Side-chain replacements in a nanobody designed against an Actinomycetospora hydrolase

The starting design was a 120-residue nanobody modelled against an alpha/beta fold hydrolase from Actinomycetospora, with its three CDR loops spread over a helix and the neighbouring strands. All structures and binding outcomes here were computed, and none was measured.

Target sequence, possibly a single domain: MLAHSRSGNGEPLILVHGITHRRQGWDTVTPYLEPEHEVIAVDLPGHGESQDVAADFDGSISYLVDAVEELARDLGLERWHVAGNSLGGLIALELAARGGVSSATALSPGGFWSPVGRLWARTVLGGASALLKRMSPEQLDRALASSAGRAALTGLIVAHPGRQDPAVLAADLQGLARPRDGFATMLAALDRWTVPRRSDVPTMVAWGNRDYLLPRAQIRRLRTVLPDAHVVVLPGCGHIPMADDPALVAEVILGNARLARR

Starting nanobody: QVQLQESGGGLVQAGGSLRLSCAASGSIDIIIWRGWYRQAPGKEREFVAGIRSTNVTEYADSVKGRFTISRDNDTVYLQMNSLKPEDTAVYYCAANSLTFEGTFKRYDYWGQGTQVTVSS

The predicted pose of the binder on its target:
Amino acid sequence: MLAHSRSGNGEPLILVHGITHRRQGWDTVTPYLEPEHEVIAVDLPGHGESQDVAADFDGSISYLVDAVEELARDLGLERWHVAGNSLGGLIALELAARGGVSSATALSPGGFWSPVGRLWARTVLGGASALLKRMSPEQLDRALASSAGRAALTGLIVAHPGRQDPAVLAADLQGLARPRDGFATMLAALDRWTVPRRSDVPTMVAWGNRDYLLPRAQIRRLRTVLPDAHVVVLPGCGHIPMADDPALVAEVILGNARLARR
Amino acid sequence: QVQLQESGGGLVQAGGSLRLSCAASGSIDIIIWRGWYRQAPGKEREFVAGIRSTNVTEYADSVKGRFTISRDNDTVYLQMNSLKPEDTAVYYCAANSLTFEGTFKRYDYWGQGTQVTVSS
């Protein structure tokens, strides 16, 4: 069973993080959701406190989607909503395409890139990992102690590095600084990621206007591929909008989930 | 495309109560905030109360403890108790939403207003 946090009351809502991240990336959003939903934040295989990926893991999205569905079955969930960021956003959209969820919200989902955009994302993630691997814990803590250091290390992924808690950022960066089995495989597999072409449930895609890892220009391809999705731009948010404007993120997730009840 | 329709205004004696309603209609927009502003003759429009889609509320100091804002999915309510003559104004419903199509826009929507008159 995937590691997960569980809180709140109401219709189940699973929250899925992005590549190298962890379920605690949702901690700032969860309190807004708890009055209306049973909130379940998960660690994907090879992330956080969950098990490593299988030895034969090939980087496929379907492997990760299957793991989230298995968790939902193990928890006895029959009708549930999903929201995800980046890799987790693509997982959310794939779950919607399978028809097993009541609504799906994707925050800056992966997979809608051009070949240049894919190379950019791979280079930034790989380069950040290479840099962070060379830093001692003390060097990382020192770098994150200043607003300038937070901007240098996280400015491509959050819009407001100066507002971030240095200890939280240090924990969030561990997936890049000390990558687990499967990270290199996922990075290599970006070329093979596919995206869903339909959804029969309320589907929301929200994109930060300051996302410099997956620039919002990718919305153009998303609209072509998934024309039934409702698409919004999040002002003042980067690639991880949960860090920049958690109230707004919650409002988007709640708004989309409420459409499913109508 | 959001349309806001106020109701519940009227004439009431000081100390009385009124309940204003604001119904929102329109397709597909995600409404993230709704609230009330008011404008007395010769004064600027001022904030009264607001509610986020997360149910977080806020109030102007002049109405705290007397007014309560609440919502269901389609309608926002303003319960106004212990009304005073200085509460006399046109009350406007307002909303912010995130709009479709990948545009970086947030639209402010306004109702036509409803008159509240509090006699001494």

Numbering runs sequentially along each chain, without an antibody scheme. In CDR1, I28 made a backbone hydrogen bond to target H230, I30 lay against target M204 and G255, and I32 touched target E251. In CDR2, R52 formed a salt bridge with E251, S53 made a backbone hydrogen bond to target R258, and T54 rested on target Y32 and E251. In CDR3, L98 met target V232 and L248, and F104 met target N209 and V233. Framework D74 paired with target R262, while framework R71 sat near the like charge of R258.

The first trial made the nanobody replacements T54V in CDR2 and T99L in CDR3, and predicted affinity rose. V54 kept the threonine's contacts with target Y32 and E251 and added A250. Exchanging a hydroxyl for a methyl preserves size and plausibly suited this partly nonpolar helical patch. L99 only grazed target V231 and V232, much as T99 had grazed V232, but its neighbour F100 now settled against target M204 and H230. Either replacement could have been responsible, and both were carried forward.

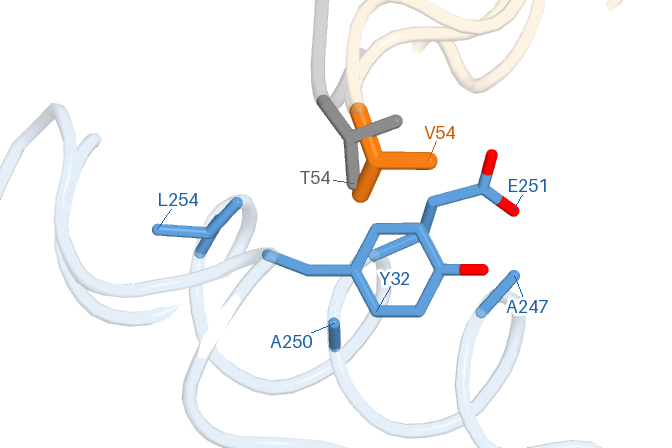
T54V near target Y32, A250 and E251, with the old side chain gray, the new one orange and target residues blue. Only one of the repeated predictions is pictured each time, with dashes for its possible hydrogen bonds; only those that persist from model to model count as bonds in the text.

The second trial combined R52M and V54R in CDR2. Predicted affinity fell sharply, and the variant had no reliable pose. Methionine cannot reproduce the salt bridge from R52 to target E251, and arginine may have been too long for the place V54 occupied against target Y32 and A250. Neither was kept.

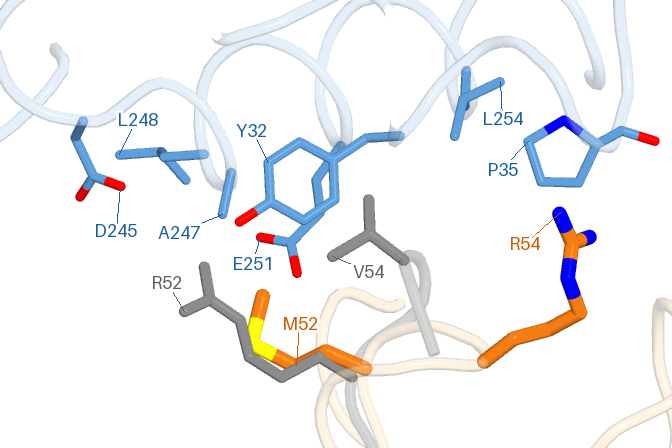
V54R and R52M, laid onto the earlier pose, near target Y32, D245 and E251.

In the third trial, I30T in CDR1 and S53V in CDR2 were predicted to destabilize the complex greatly, and both were dropped. The nanobody could not be placed with confidence. Threonine offered less nonpolar surface than I30 had presented to target M204 and G255, while a branched valine might have disturbed the backbone through which S53 bonded to target R258.

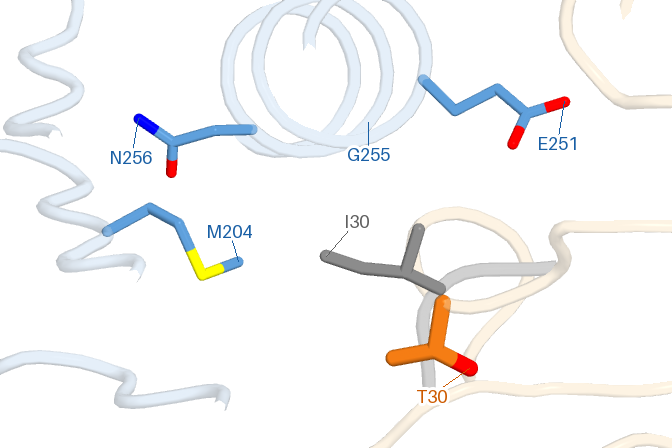
I30T, laid onto the earlier pose, beside target M204 and G255.

The fourth trial, I28T in CDR1 with R106D in CDR3, left predicted affinity essentially unchanged. I28 had been touching target H230 and L259, and the smaller threonine retained only H230. Position 106 had no lasting target contact with either charge. Elsewhere, nanobody L98 gained target L248 while F100 lost target M204. The best design so far remained that of the first trial.

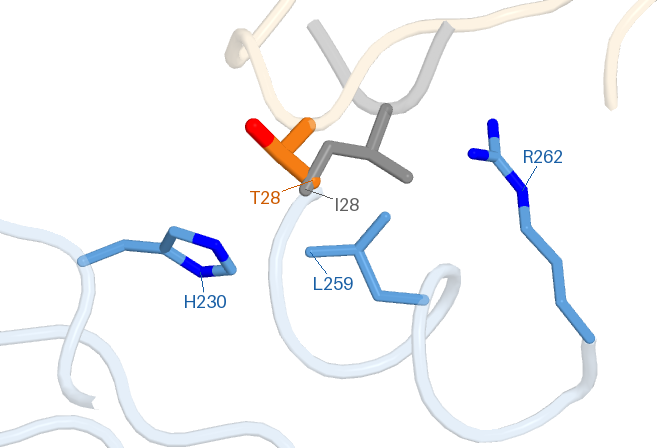
I28T with target H230, L259 and R262.

I30L in CDR1 and V56I in CDR2 made up the fifth trial and were predicted to stabilize the complex. L30 stayed on target G255 and exchanged M204 for L259. The longer I56 reached target Y32, where valine had made no steady contact, and nanobody L98 picked up target V252. Against this, I28 lost target H230, S53 lost its bond to R258, and V54 lost A250. The new nonpolar contacts probably outweighed these losses, and the pair was kept.

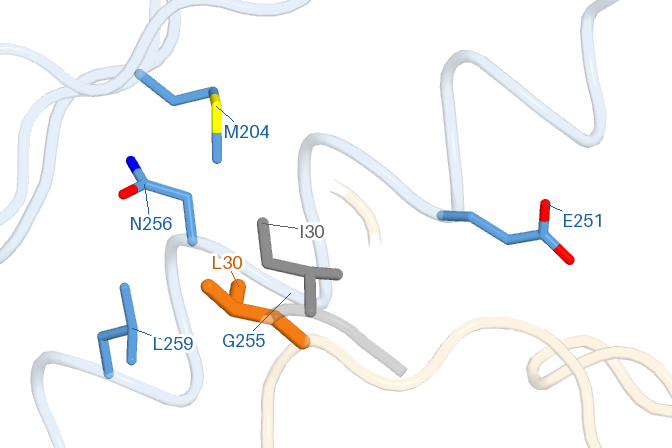
I30L among target M204, G255 and L259.

With S53N alone in the sixth trial, predicted affinity fell. Serine and asparagine both merely brushed target E251 and R258, so the contacts did not explain the decline. Together with the earlier valine variant, it suggested that this CDR2 position might favor a very small residue. Serine stayed.

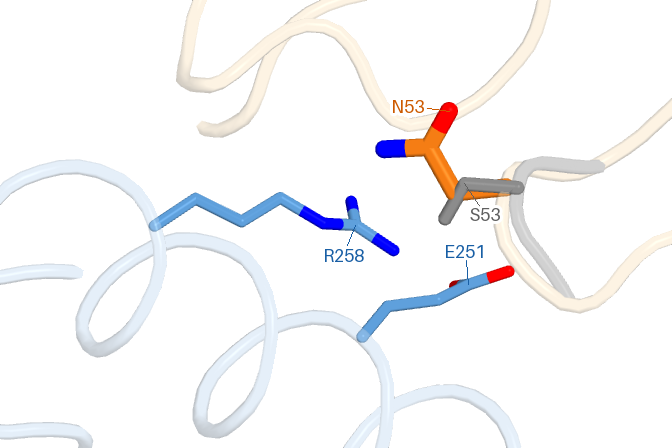
S53N beside target E251 and R258.

The seventh trial introduced N96R in CDR3, and predicted affinity rose. Neither residue made steady contact with the target. Nanobody L98, however, gained target V232, while F104 lost target P235. An indirect effect on the shape of CDR3 was a possible explanation, and R96 joined the best design so far.

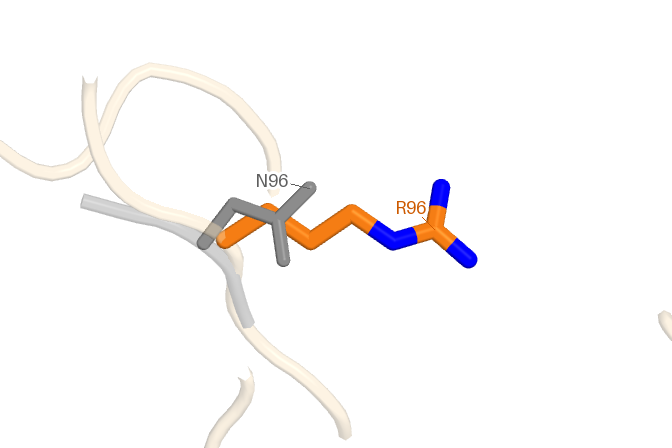
N96R, with no target residue close enough to be drawn.

The eighth trial brought together D29E, R52Y, L98V and F100Y across all three loops, and the modelled complex was strongly destabilized, with no dependable pose. D29 had lain against target R258 and L259 and paired with R262, and glutamate would move that charge farther out. Tyrosine could not replace the charge pairing of R52 with target E251. In CDR3, valine shortened the side chain on target V232 and V252, and Y100 added a hydroxyl to the ring on V232. No single cause could be identified, and the set was discarded.

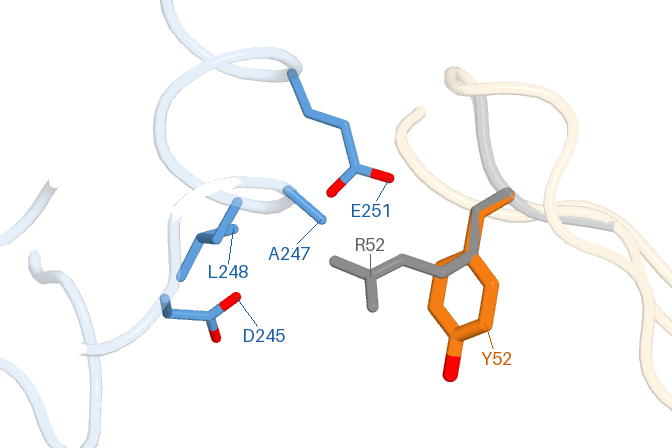
R52Y, laid onto the earlier pose, near target D245, L248 and E251.

In the ninth trial, E58N in CDR2 lowered predicted affinity and was not retained. Neither side chain held a contact with the target, so the interface gave no explanation for the cost of removing this negative charge.

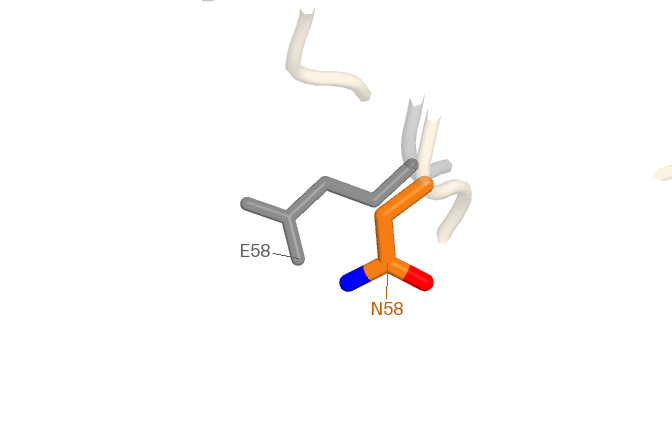
E58N, with no target residue within drawing range.

The tenth trial combined N55G and T57I in CDR2 with L98P and K105E in CDR3, and predicted affinity rose. Only position 98 touched the target steadily: proline kept the leucine's contact with V232 and gave up V252. Framework R71 was also no longer close to target R258, which may have eased a repulsion. Proline could have stiffened CDR3 and glycine could have relaxed the CDR2 turn, but no replacement was tested separately. All four entered the best design so far.

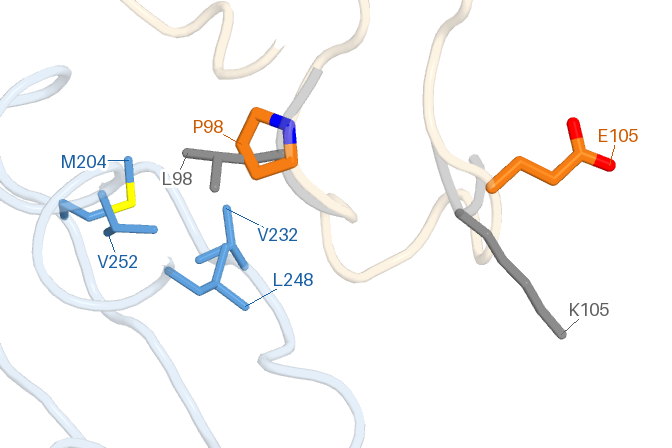
L98P and K105E, with target M204, V232, L248 and V252.

Y107N and D108R, at the end of CDR3, were predicted to destabilize the complex severely in the eleventh trial. Neither position had a steady target contact before or after. Yet each loop lost a contact: L30 with target H230, V54 with A250, and L99 with V233. The original residues may have supported the loop arrangement from behind, and they were retained.

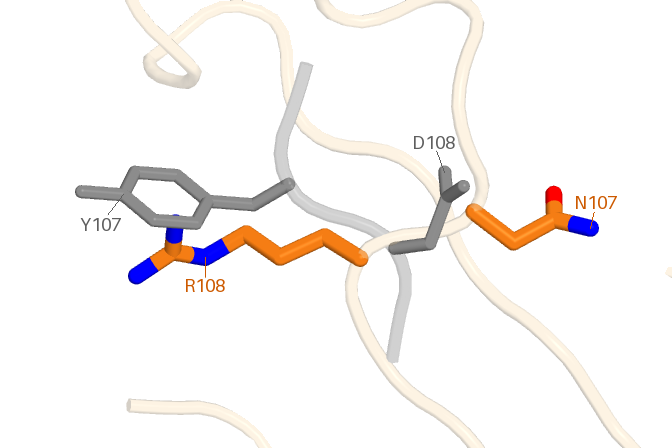
Y107N and D108R, with the old binder laid onto the new pose and no target residue near enough to draw.

The twelfth trial changed only V54Y, and predicted affinity fell steeply, leaving no trustworthy pose. Valine had fitted against target Y32, A250 and E251, where a tyrosine ring probably lacked room. This isolated replacement also made crowding a plausible contributor to the earlier V54R result. Valine stayed.

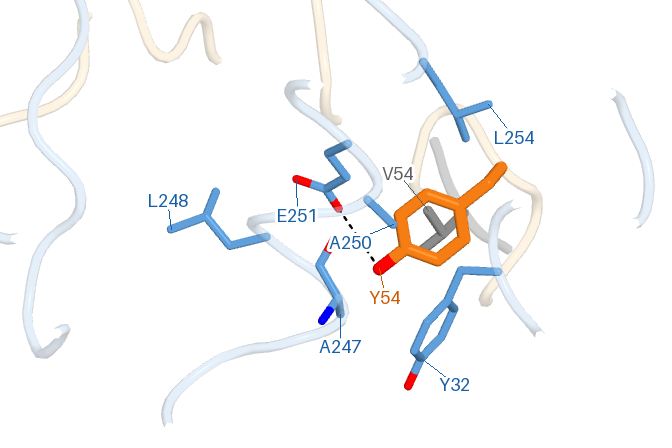
V54Y among target Y32, A250, E251 and L254.

D29M, V54K, I56W and E101F, in the thirteenth trial, caused a large fall in predicted affinity and gave no confident placement. In CDR3, E101 had packed against target I219, V231 and V233, with a backbone hydrogen bond to R223 and a main-chain pairing with V231. A rigid ring there could have disrupted that arrangement. M29 removed an acid beside target R258, while K54 and W56 enlarged the residues on target Y32. Any of these could have contributed, and none was kept.

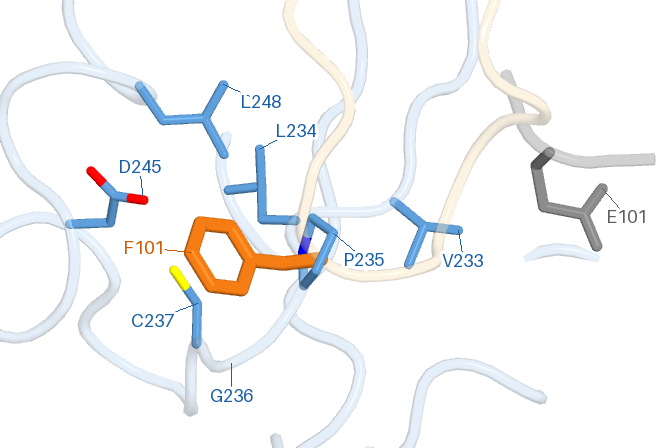
E101F, laid onto the earlier pose, near target V233, P235 and D245.

The fourteenth trial paired V54R with F100Y. The complex was predicted to be far less stable, and its pose was uncertain. Arginine again put a long side chain at the compact site by target Y32 and A250. F100 had rested on target H230 and V232, where an added hydroxyl might fit poorly, but V54R could have accounted for the result by itself. Both were dropped.

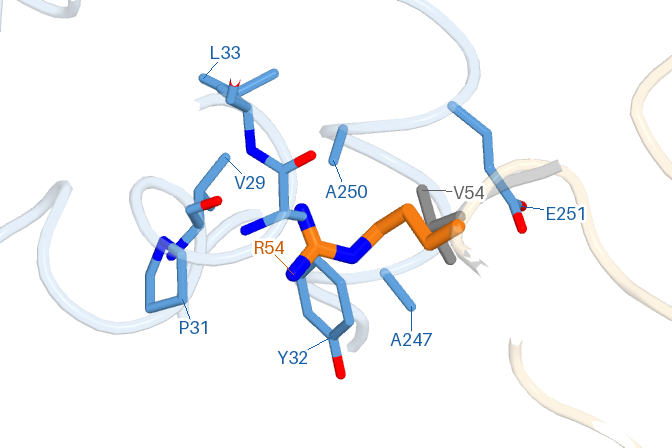
V54R, laid onto the earlier pose, near target Y32, A250 and E251.

In the fifteenth trial, S27Y and D29S in CDR1 accompanied P98G and F100I in CDR3, and predicted affinity fell a long way. Y27 gained only a glancing contact with target R262. The packing of D29 on target R258 and L259, P98 on V232, and F100 on H230 and V232 all faded to light touches. Nanobody L30 lost target H230, R52 stopped packing on E251, and L99 lost its main-chain bond to V233. Smaller side chains and a more flexible CDR3 probably loosened the interface, and the set was rejected.

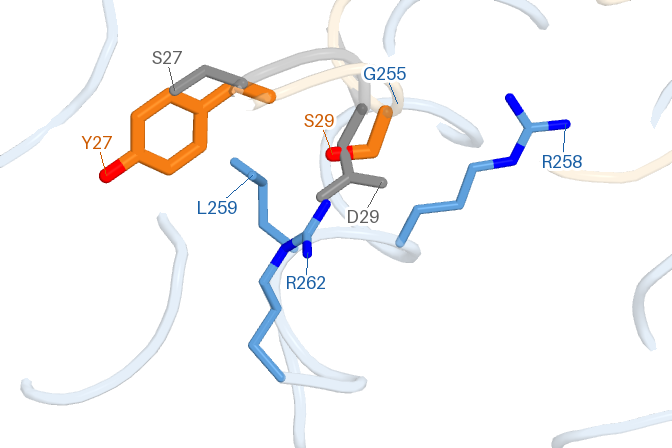
D29S and S27Y beside target R258, L259 and R262.

The best design overall came from the tenth trial and carried I30L, T54V, N55G, V56I, T57I, N96R, L98P, T99L and K105E. Its predicted affinity was far higher than that of the starting design, and its interface was modelled with confidence.

Final nanobody: QVQLQESGGGLVQAGGSLRLSCAASGSIDLIIWRGWYRQAPGKEREFVAGIRSVGIIEYADSVKGRFTISRDNDTVYLQMNSLKPEDTAVYYCAARSPLFEGTFERYDYWGQGTQVTVSS

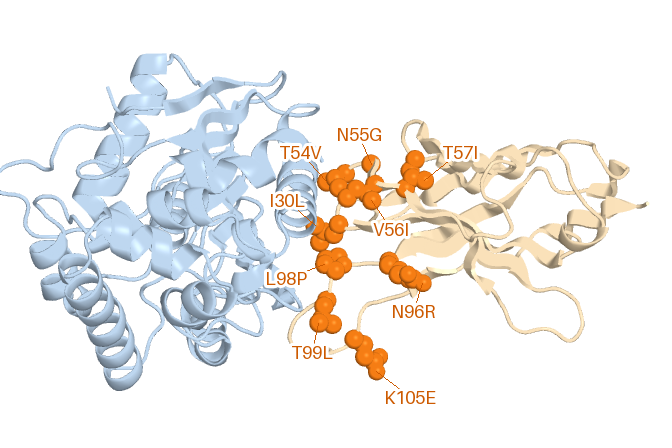
The final complex, with the target pale blue, the nanobody pale orange and side chains differing from the start as orange spheres.

On the target's helical face, the predictions favor a compact nonpolar residue at nanobody position 54 against Y32 and A250, with I56 also reaching Y32. They favor keeping R52 paired with target E251 and I32 packed beside it, along with D29 by target R258 and a leucine-sized residue at 30 against M204, H230, G255 and L259. At the target's strand, they favor P98 on V232, the F100 ring on H230 and V232, and main-chain bonds from L99 to V233 and from E101 to V231. Most of these preferences rest on combined replacements. The evidence from single replacements favors R96, keeping S53 and E58, and above all avoiding bulk at 54. The predictions also argue against shrinking several contact residues together, or changing Y107 and D108 simply because they do not touch the target.